# Fitting a minibinder to a charged patch on a bacterial repressor

The target, a bacterial transcriptional repressor, offers an awkward surface: long, positively charged arginines and lysines lie beside an aspartate and a small patch of valine and threonine. A binder has to accommodate these charges and cover the nonpolar atoms between them, all in competition with water.

Target sequence: MKGSNDKRIDGTLRDLKIRPTKVRKDVLGLFSRVEFALSHADIERHIKQKFDRVTIYRTLEMFEKSGLIHKVIDDTGVTKYASHGYGGCDVHFRHHKTNHLHFKCTECGNIYCMCSVEVPKIDFPIDFELKILKLSAEGICKKCLSKGNKTT

Starting binder: SPRTLREIEAELREFYRYFRRFLRRVRRSGGSGDLSEDDRDRAEDYQADLKDIQEELEEAERAQ

The two are predicted to dock like this:
């Protein structure tokens, strides 16, 4: 099982002409396992600090430049990254879209790219040129909803 | 788009700042022998990063 996933990640990196180092494989593997955006601190926690922070920063920069991941900026100013949308939709395919909905869980702080959710058409005054529309929603995610019953 | 020689050289200088810091740390902790498994992996990560920057630099130099 691990060997087959490692070969798939290795192949993905090699197809983009990215040398598949241990840090790069582990970071890409982490993004493929989660459906929410990850900060640098999140990545450090998940891989238990077996890599230097600077090599993780360079990996994120390389992945973002190559299109493997994209930036998601929270209203707190913390930069996060995502490779998949919620439900497995391809956020990279939507990279040129002007409409993008992000959902922030107020309990756990996870941010989900809701790229399968349709955004309503919004009419702007004709004397304004809309370049990009960023939409955000806040609420309680599926994981946190399942935990809330234990406190009451 | 490709980066300029100046941009690549700036990245290489920053890379060496961190790599020297790592080497100093390893030298201090390695007084009793071999590198730990984690430090060996970190060294390989640094070496791969260096190779990537050097290849980009060589490509930029050939484009002149």
């Amino acid at each position: 099982m691990k060997g087959s996933n490692d070969k798939r990640i290795d192949g993905t990196l090699r197809d983009l002409k990215i040398r598949p180092t241990k840090v790069r494989k582990d970071v890409l593997g982490l993004f493929s396992r989660v459906e929410f955006a990850l900060s640098h601190a999140d990545i450090e926690r998940h891989i238990k600090q077996k890599f230097d922070r600077v090599t993780i920063y360079r990996t994120l920069e390389m992945f973002e430049k190559s299109g493997l991941i994209h930036k998601v900026i929270d209203d707190t100013g913390v930069t996060k990254y995502a490779s998949h949308g919620y439900g497995g939709c391809d956020v990279h395919f939507r990279h040129h879209k002007t409409n993008h909905l992000h959902f922030k869980c107020t309990e756990c702080g996870n941010i989900y790219c809701m790229c399968s959710v349709e955004v309503p058409k919004i009419d702007f005054p004709i004397d304004f040129e809309l370049k990009i529309l960023k939409l955000s929603a806040e609420g309680i995610c599926k994981k946190c909803l399942s935990k809330g019953n234990k406190t009451t | 788009s490709p980066r300029t020689l100046r941009e690549i050289e700036a990245e290489l200088r920053e890379f060496y700042r961190y790599f020297r810091r790592f080497l100093r740390r390893v030298r201090r902790s390695g007084g009793s022998g071999d590198l730990s498994e984690d430090d060996r992996d970190r060294a390989e990560d640094y070496q791969a990063d260096l190779k990537d920057i050097q290849e980009e630099l060589e490509e930029a130099e050939r484009a002149q």

Nothing here is measured in a lab: every structure and outcome is a computed prediction.

The 64-residue binder meets the target with two helices. Helix 1 reaches target Asp52, Val54 and Arg58, while helix 2 also extends to target Arg19, Lys22 and Arg24. Both chains have an Asp52. Each step makes replacements in the running best, initially the starting binder.

## Step 1: D38E and K51E

Problem: With D38E and K51E, is binding tightened or loosened?

Solution: Loosened, by the look of the prediction. On helix 2, Glu51 turns a like-charge encounter with target Arg19 into a salt bridge, while position 38 still only grazes target Lys50. However, target Arg58 loses its salt bridge to binder Asp49 and trades packing with binder Ile53 for Phe15. Those shifts may outweigh the new charge pair, and the starting binder stays.

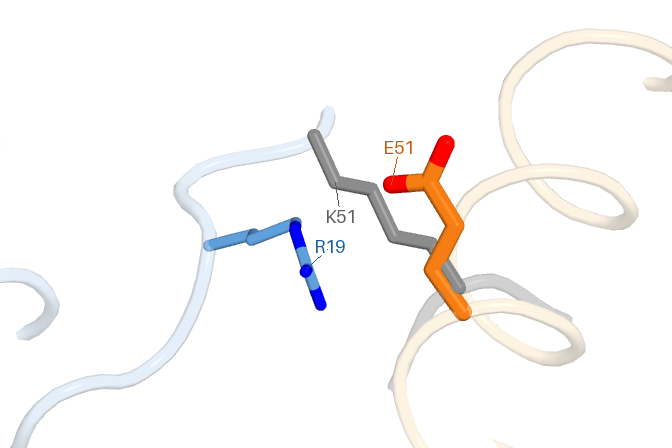
K51E beside target Arg19, with the old side chain gray, the new one orange and the target blue. In every panel, a dashed line is a polar contact in that particular model; a bond that most other predictions lack is treated as absent in the text.

## Step 2: F22I and K51R

Problem: How does binding fare with F22I and K51R?

Solution: Predicted binding is badly impaired, and both are dropped. Binder Phe22 on helix 1 only brushes target Asp52, and Arg51 would keep a positive charge near target Arg19. The variant has no reliable bound arrangement, and the old contacts do not explain so large a loss.

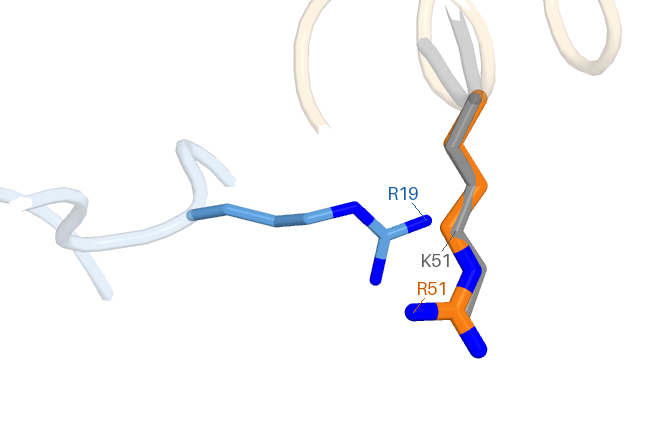
K51R beside target Arg19.

## Step 3: E11I, Y18V, A48Y and D52V

Problem: Do E11I, Y18V, A48Y and D52V help, hurt or make no difference?

Solution: They hurt predicted binding severely and are discarded. Binder Glu11 and Asp52 form salt bridges with target Arg58 and Arg24 respectively, which nonpolar replacements cannot do. The set also shrinks binder Tyr18 against target Val54 and adds bulk at position 48 near target Arg19. Any of these could contribute.

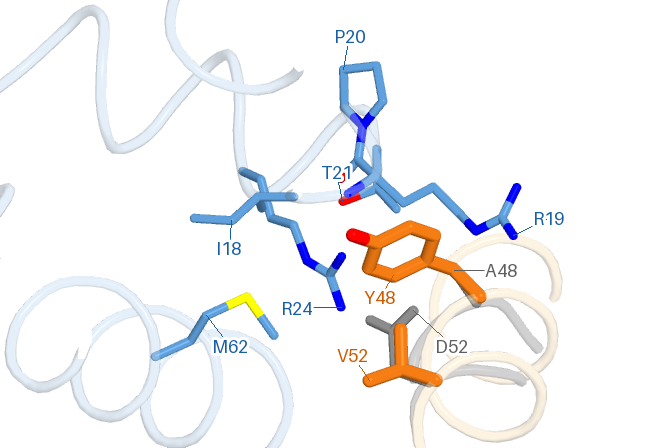
D52V and A48Y laid onto the earlier pose, near target Arg19, Thr21 and Arg24.

## Step 4: Y46R

Problem: Is Y46R likely to strengthen binding?

Solution: No, it is predicted to weaken it greatly, so tyrosine stays. Binder Tyr46 on helix 2 hydrogen-bonds to target Asp52 and lies against that residue, Val54 and Thr55. Arginine could in principle pair with the aspartate, yet no convincing complex emerges. The patch appears to suit a flat ring with a polar tip.

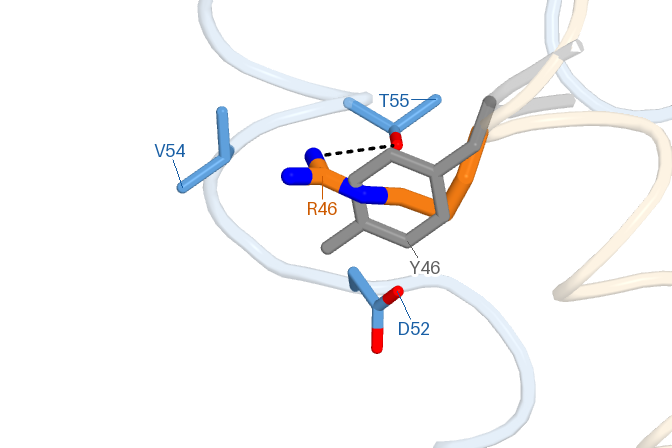
Y46R with target Asp52, Val54 and Thr55.

## Step 5: Y16Q and K51Q

Problem: Do Y16Q and K51Q tighten or loosen binding?

Solution: They tighten it in the model, giving a new running best. Binder Gln51 still rests against target Arg19, without lysine's positive charge, while position 16 on helix 1 has no steady contact before or after. Elsewhere, binder Phe15 gains packing with target Val54 and Arg58, and binder Asp52 gains a salt bridge to Arg58. Less repulsion may contribute, but step 1 also removes that lysine and fares worse, so neither replacement gets sole credit.

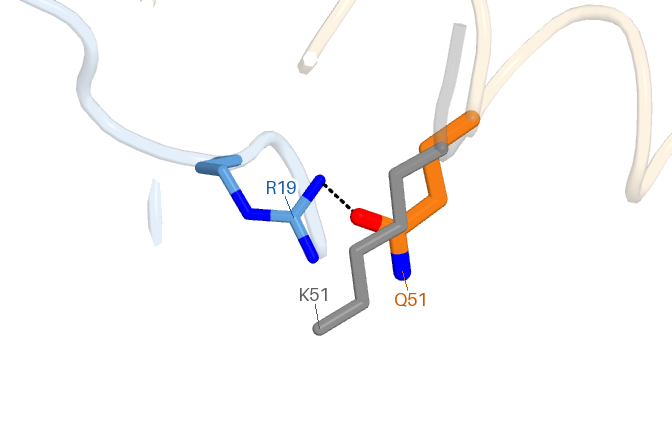
K51Q beside target Arg19.

## Step 6: E11R and A48G

Problem: What is the binding outcome of E11R and A48G?

Solution: Modelled binding is sharply impaired, and neither is kept. Binder Glu11 pairs with target Arg58, although it also sits near target Glu61. Reversing its charge may repel Arg58. Glycine at position 48, where alanine only skims the target, may also destabilise helix 2.

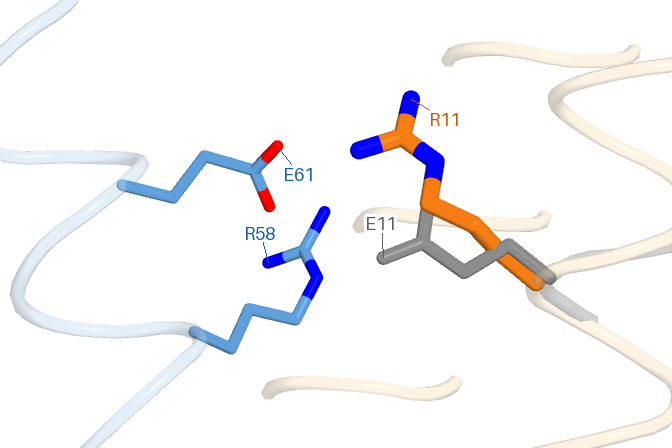
E11R laid onto the earlier pose, with target Arg58 and Glu61.

## Step 7: E44Q

Problem: How does E44Q rate: helpful, harmful or neutral?

Solution: Helpful, according to the prediction, and it joins the running best. The replacement removes a negative charge from helix 2 at nearly constant size. Neither side chain touches the target consistently, so the contacts do not explain the gain.

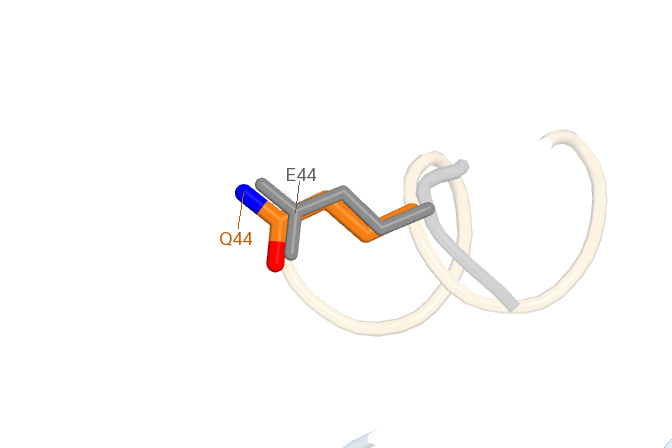
E44Q, with no target residue close enough to draw.

## Step 8: D41S and Y46E

Problem: Are D41S and Y46E likely to strengthen binding?

Solution: No, far weaker binding is expected, and both are dropped. Serine removes the charge of binder Asp41, which lies against target Lys22. Glutamate removes the Tyr46 ring and would put an acid beside target Asp52. That looks unfavorable, though the effects cannot be separated.

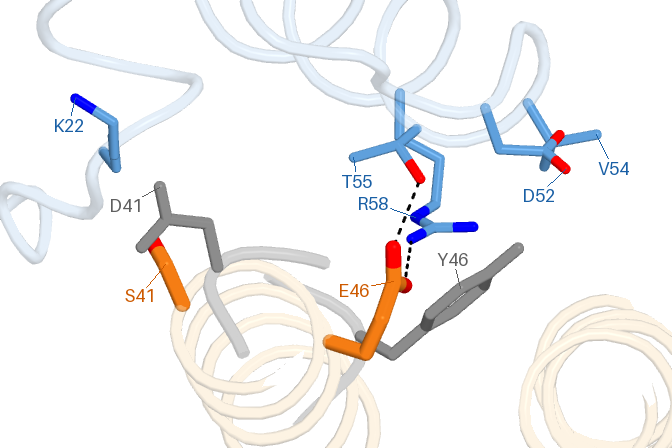
Y46E and D41S with target Lys22, Asp52, Val54 and Thr55.

## Step 9: Y18K, D49E, Q51A and E55Y

Problem: With Y18K, D49E, Q51A and E55Y, is binding tighter or looser?

Solution: Much looser, as computed, so the running best stands. The set removes the binder Tyr18 ring from target Val54, trims Gln51 beside target Arg19, and eliminates the Glu55 charge that pairs with that arginine. Glu49 stays acidic, but its extra length may fit target Arg24 and Arg58 less well.

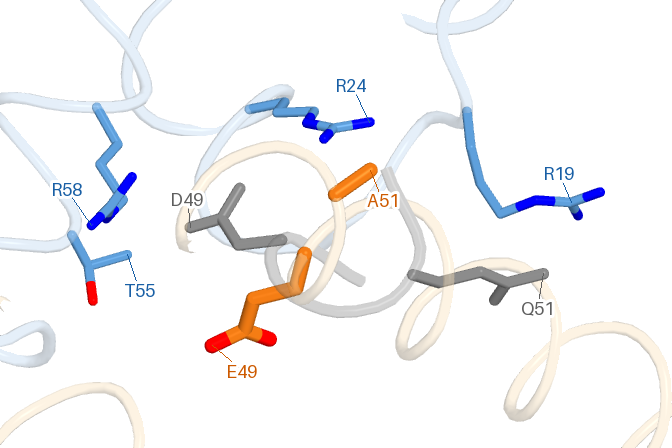
D49E and Q51A with target Arg19, Arg24, Thr55 and Arg58.

## Step 10: D49I

Problem: What becomes of binding with D49I?

Solution: It is heavily impaired in the prediction, and the variant is set aside. Binder Asp49 on helix 2 forms salt bridges with target Arg24 and Arg58. Isoleucine cannot, and in this sequence background nothing appears to compensate.

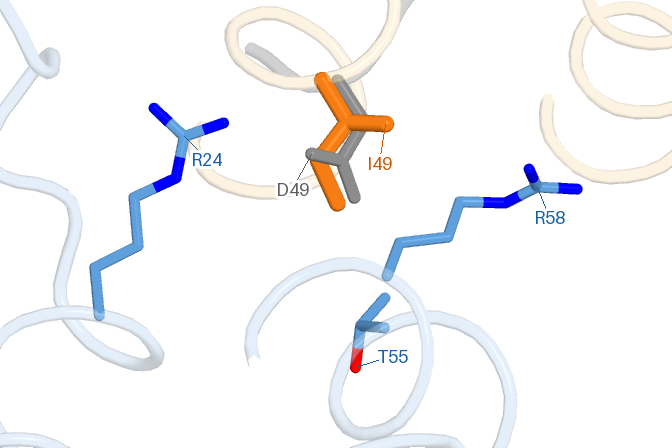
D49I with target Arg24, Thr55 and Arg58.

## Step 11: E11D, F15W, D38Y and D49I

Problem: Is the combination of E11D, F15W, D38Y and D49I helpful, harmful or neutral?

Solution: It helps predicted binding and becomes the running best. On helix 1, Asp11 keeps the salt bridge to target Arg58, and the larger Trp15 ring covers target Thr55 as well as Val54 and Arg58. On helix 2, Tyr38 goes beyond aspartate's glancing contact, leaning on target Gln49 and hydrogen-bonding to the Lys50 backbone. Binder Ile49 gives up aspartate's charge pairs and packs against target Thr55 and Arg58.

Binder Arg42 shifts from target Asp52 and the Lys50 backbone to Gln49 and Phe51. Binder Ala48 settles against target Arg19, while binder Asp52 loses its bridge to Arg58. Broader packing may be what accommodates D49I, so damaging alone, but no single replacement can be credited.

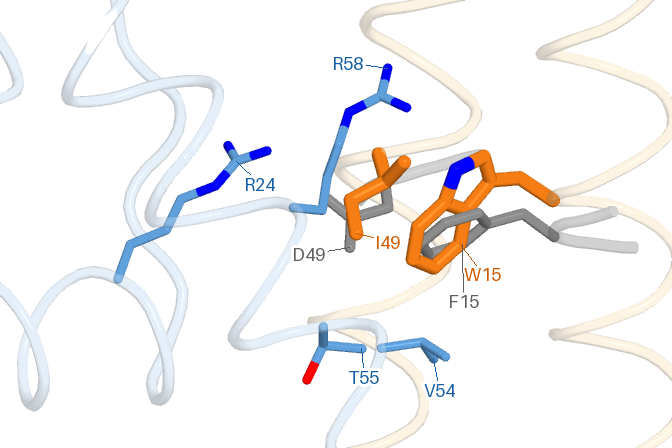
F15W and D49I with target Arg24, Val54, Thr55 and Arg58.

## Step 12: D45L and Y46A

Problem: Should D45L and Y46A strengthen binding?

Solution: No, the model has them weakening it drastically, and neither is kept. Leucine cannot reproduce the hydrogen bond from binder Asp45 to the target Val23 backbone. Alanine removes both the Tyr46 hydrogen bond to target Asp52 and the ring over Val54 and Thr55. Either loss could matter.

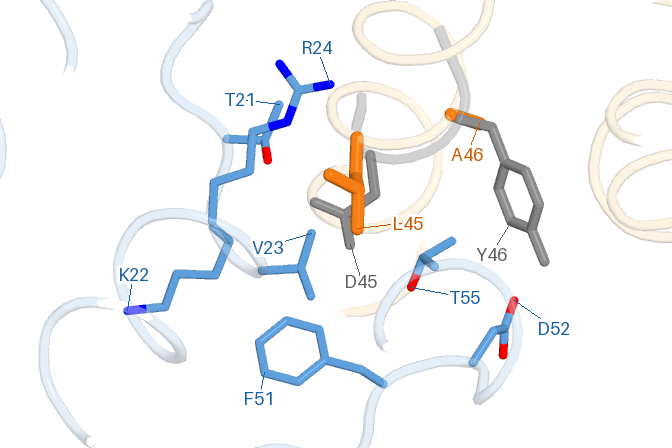
D45L and Y46A laid onto the earlier pose, near target Val23, Asp52 and Thr55.

## Step 13: D41G, I49V, D52F and E55P

Problem: Do D41G, I49V, D52F and E55P tighten or loosen the binder's hold?

Solution: They loosen it greatly in the prediction and are discarded. Binder Asp52 pairs with target Arg19 and Arg24, and Glu55 with Arg19, but both charges disappear. Valine offers less bulk against target Thr55 and Arg58, and glycine and proline may disrupt helix 2.

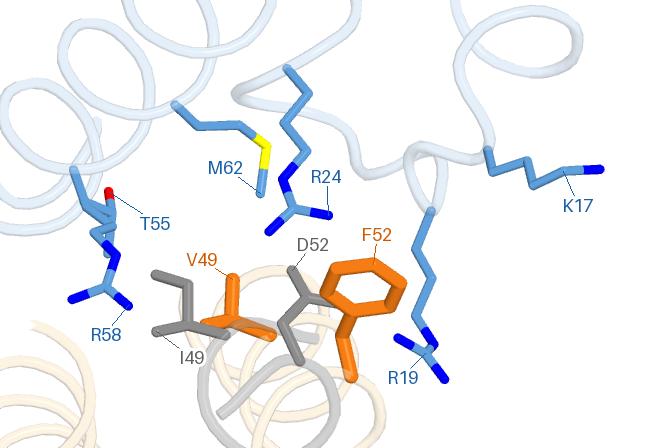
D52F and I49V laid onto the earlier pose, near target Arg19, Arg24, Thr55 and Arg58.

## Step 14: Y46L, I49L, Q51N and E55D

Problem: How does binding respond to Y46L, I49L, Q51N and E55D?

Solution: Computed binding is severely impaired, leaving the running best unchanged. Binder Leu46 lacks tyrosine's hydroxyl for target Asp52, and Leu49 presents a different shape to target Thr55 and Arg58. The shorter Asn51 and Asp55 may struggle to keep the hydrogen bond and salt bridge to target Arg19.

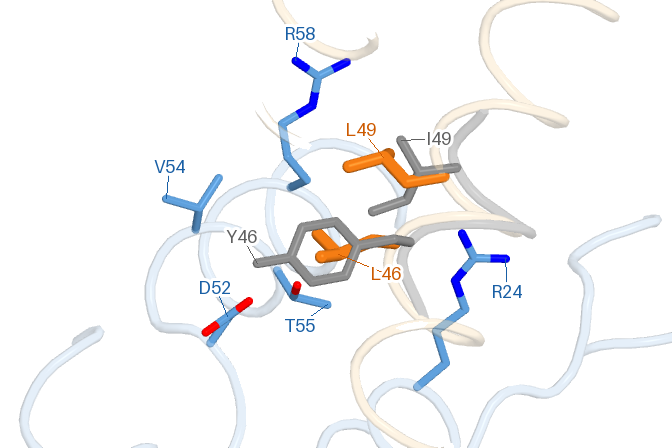
I49L and Y46L with target Asp52, Val54, Thr55 and Arg58.

## Step 15: F22I and I53K

Problem: Do F22I and I53K help, hurt or change nothing?

Solution: They hurt modelled binding badly and are dropped. Binder Ile53 lies against target Arg58, where lysine would bring a like charge. F22I, also present in step 2, removes a ring that scarcely reaches target Asp52. It might support the binder's own fold, but neither step isolates it.

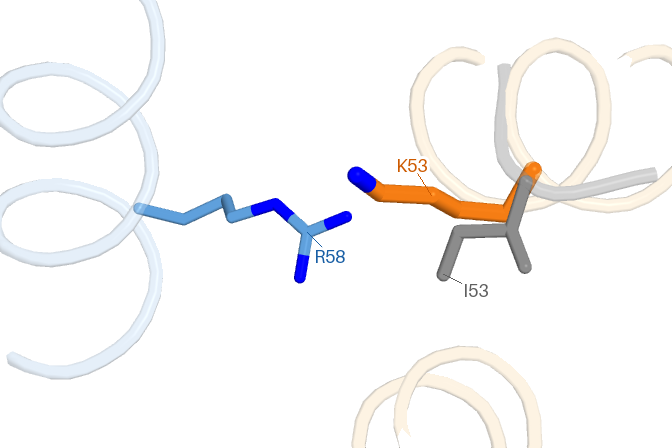
I53K laid onto the earlier pose, beside target Arg58.

## Step 16: R42N and A48F

Problem: Is stronger binding likely with R42N and A48F?

Solution: No, weaker binding is predicted, and neither is kept. Binder Asn42 stays against target Phe51 and trades arginine's hydrogen bond to Gln49 for bonds to the target backbone at Lys50 and Asp52. Binder Phe48 reaches target Thr21 as well as Arg19. Yet binder Tyr38 loses its hold on target Gln49 and Lys50, and binder Asp45 its bond to target Val23, which may outweigh the gains.

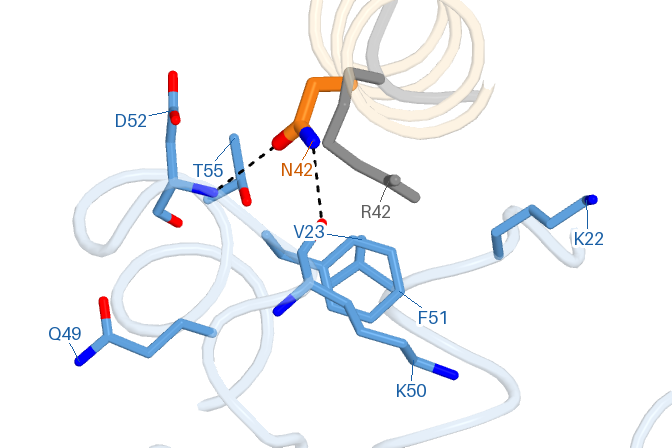
R42N with target Gln49, Lys50, Phe51 and Asp52.

## Step 17: R25K

Problem: With R25K, is binding tightened or loosened?

Solution: Seemingly neither, in the prediction, so arginine stays. Binder Arg25 on helix 1 forms a salt bridge with target Asp52, whereas lysine makes no lasting contact. That bridge probably contributes little.

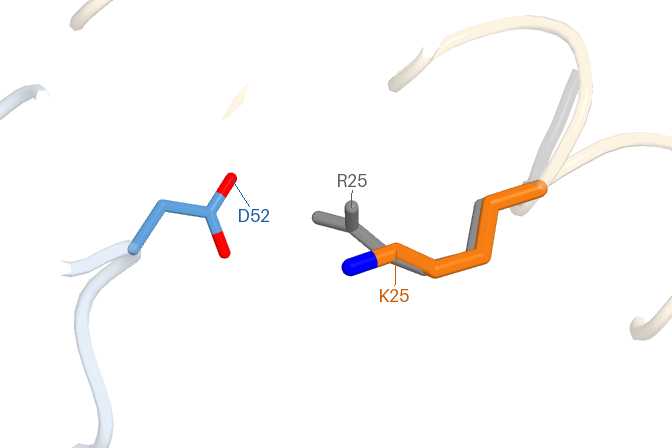
R25K beside target Asp52.

## Step 18: W15M, D41G, A48Q and I53F

Problem: What outcome do W15M, D41G, A48Q and I53F have for binding?

Solution: Greatly impaired binding is predicted, and the set is discarded. Methionine removes the broad binder Trp15 ring from target Val54, Thr55 and Arg58, and glycine removes the side chain against target Lys22. The larger Gln48 and Phe53 may crowd target Arg19 and Arg58, though without a dependable pose the cause is uncertain.

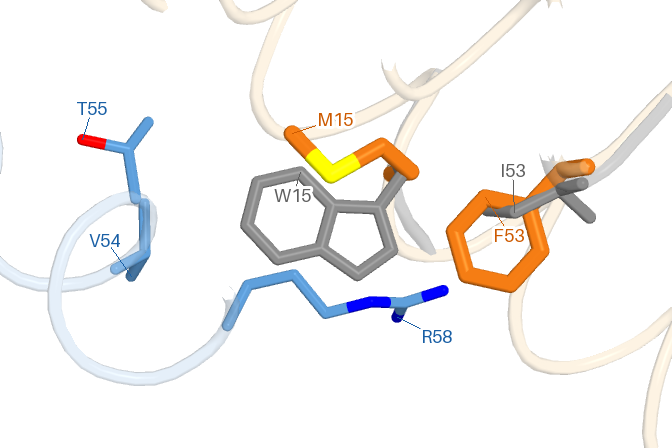
W15M and I53F laid onto the earlier pose, near target Val54, Thr55 and Arg58.

## The resulting design

The overall best comes from step 11. It carries E11D, F15W, Y16Q, D38Y, E44Q, D49I and K51Q, and its confidently predicted interface rates far above that of the start.

Final sequence: SPRTLREIEADLREWQRYFRRFLRRVRRSGGSGDLSEYDRDRAQDYQAILQDIQEELEEAERAQ

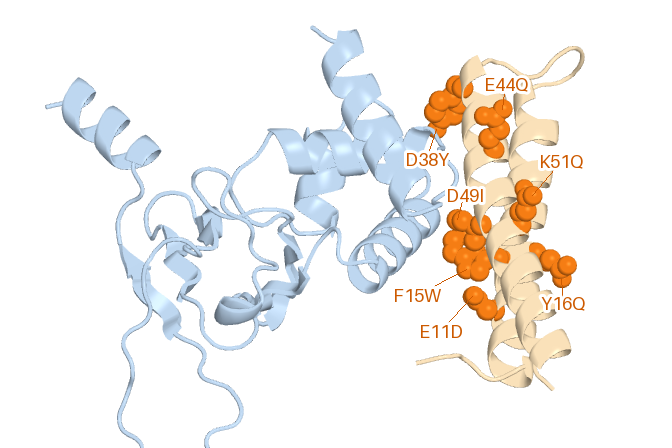
The final complex, with the target pale blue, the binder pale orange and side chains changed from the start as orange spheres.

## What this target wants

The predictions favor aromatic and nonpolar packing over target Val54, Thr55 and Arg58, supplied by binder Trp15, Tyr18, Tyr46, Ile49 and Ile53. Tyr46 has the clearest support, since every variant replacing it fares far worse, including a single replacement. Ile49 is favored only alongside its companion replacements.

Around this centre, the favored designs keep acids at binder positions 11, 52 and 55 for target Arg58, Arg24 and Arg19, with neutral Gln51 and small Ala48 beside Arg19. Binder Asp41 and Asp45 meet target Lys22 and Val23, while binder Tyr38 and Arg42 hold the target loop from Gln49 to Phe51.

The predictions disfavor sets that strip away several of these acids, put positive charge near target Arg58, or introduce glycine or proline into helix 2. They also favor judging the interface as a whole, because a new salt bridge or larger ring can come with lost contacts elsewhere.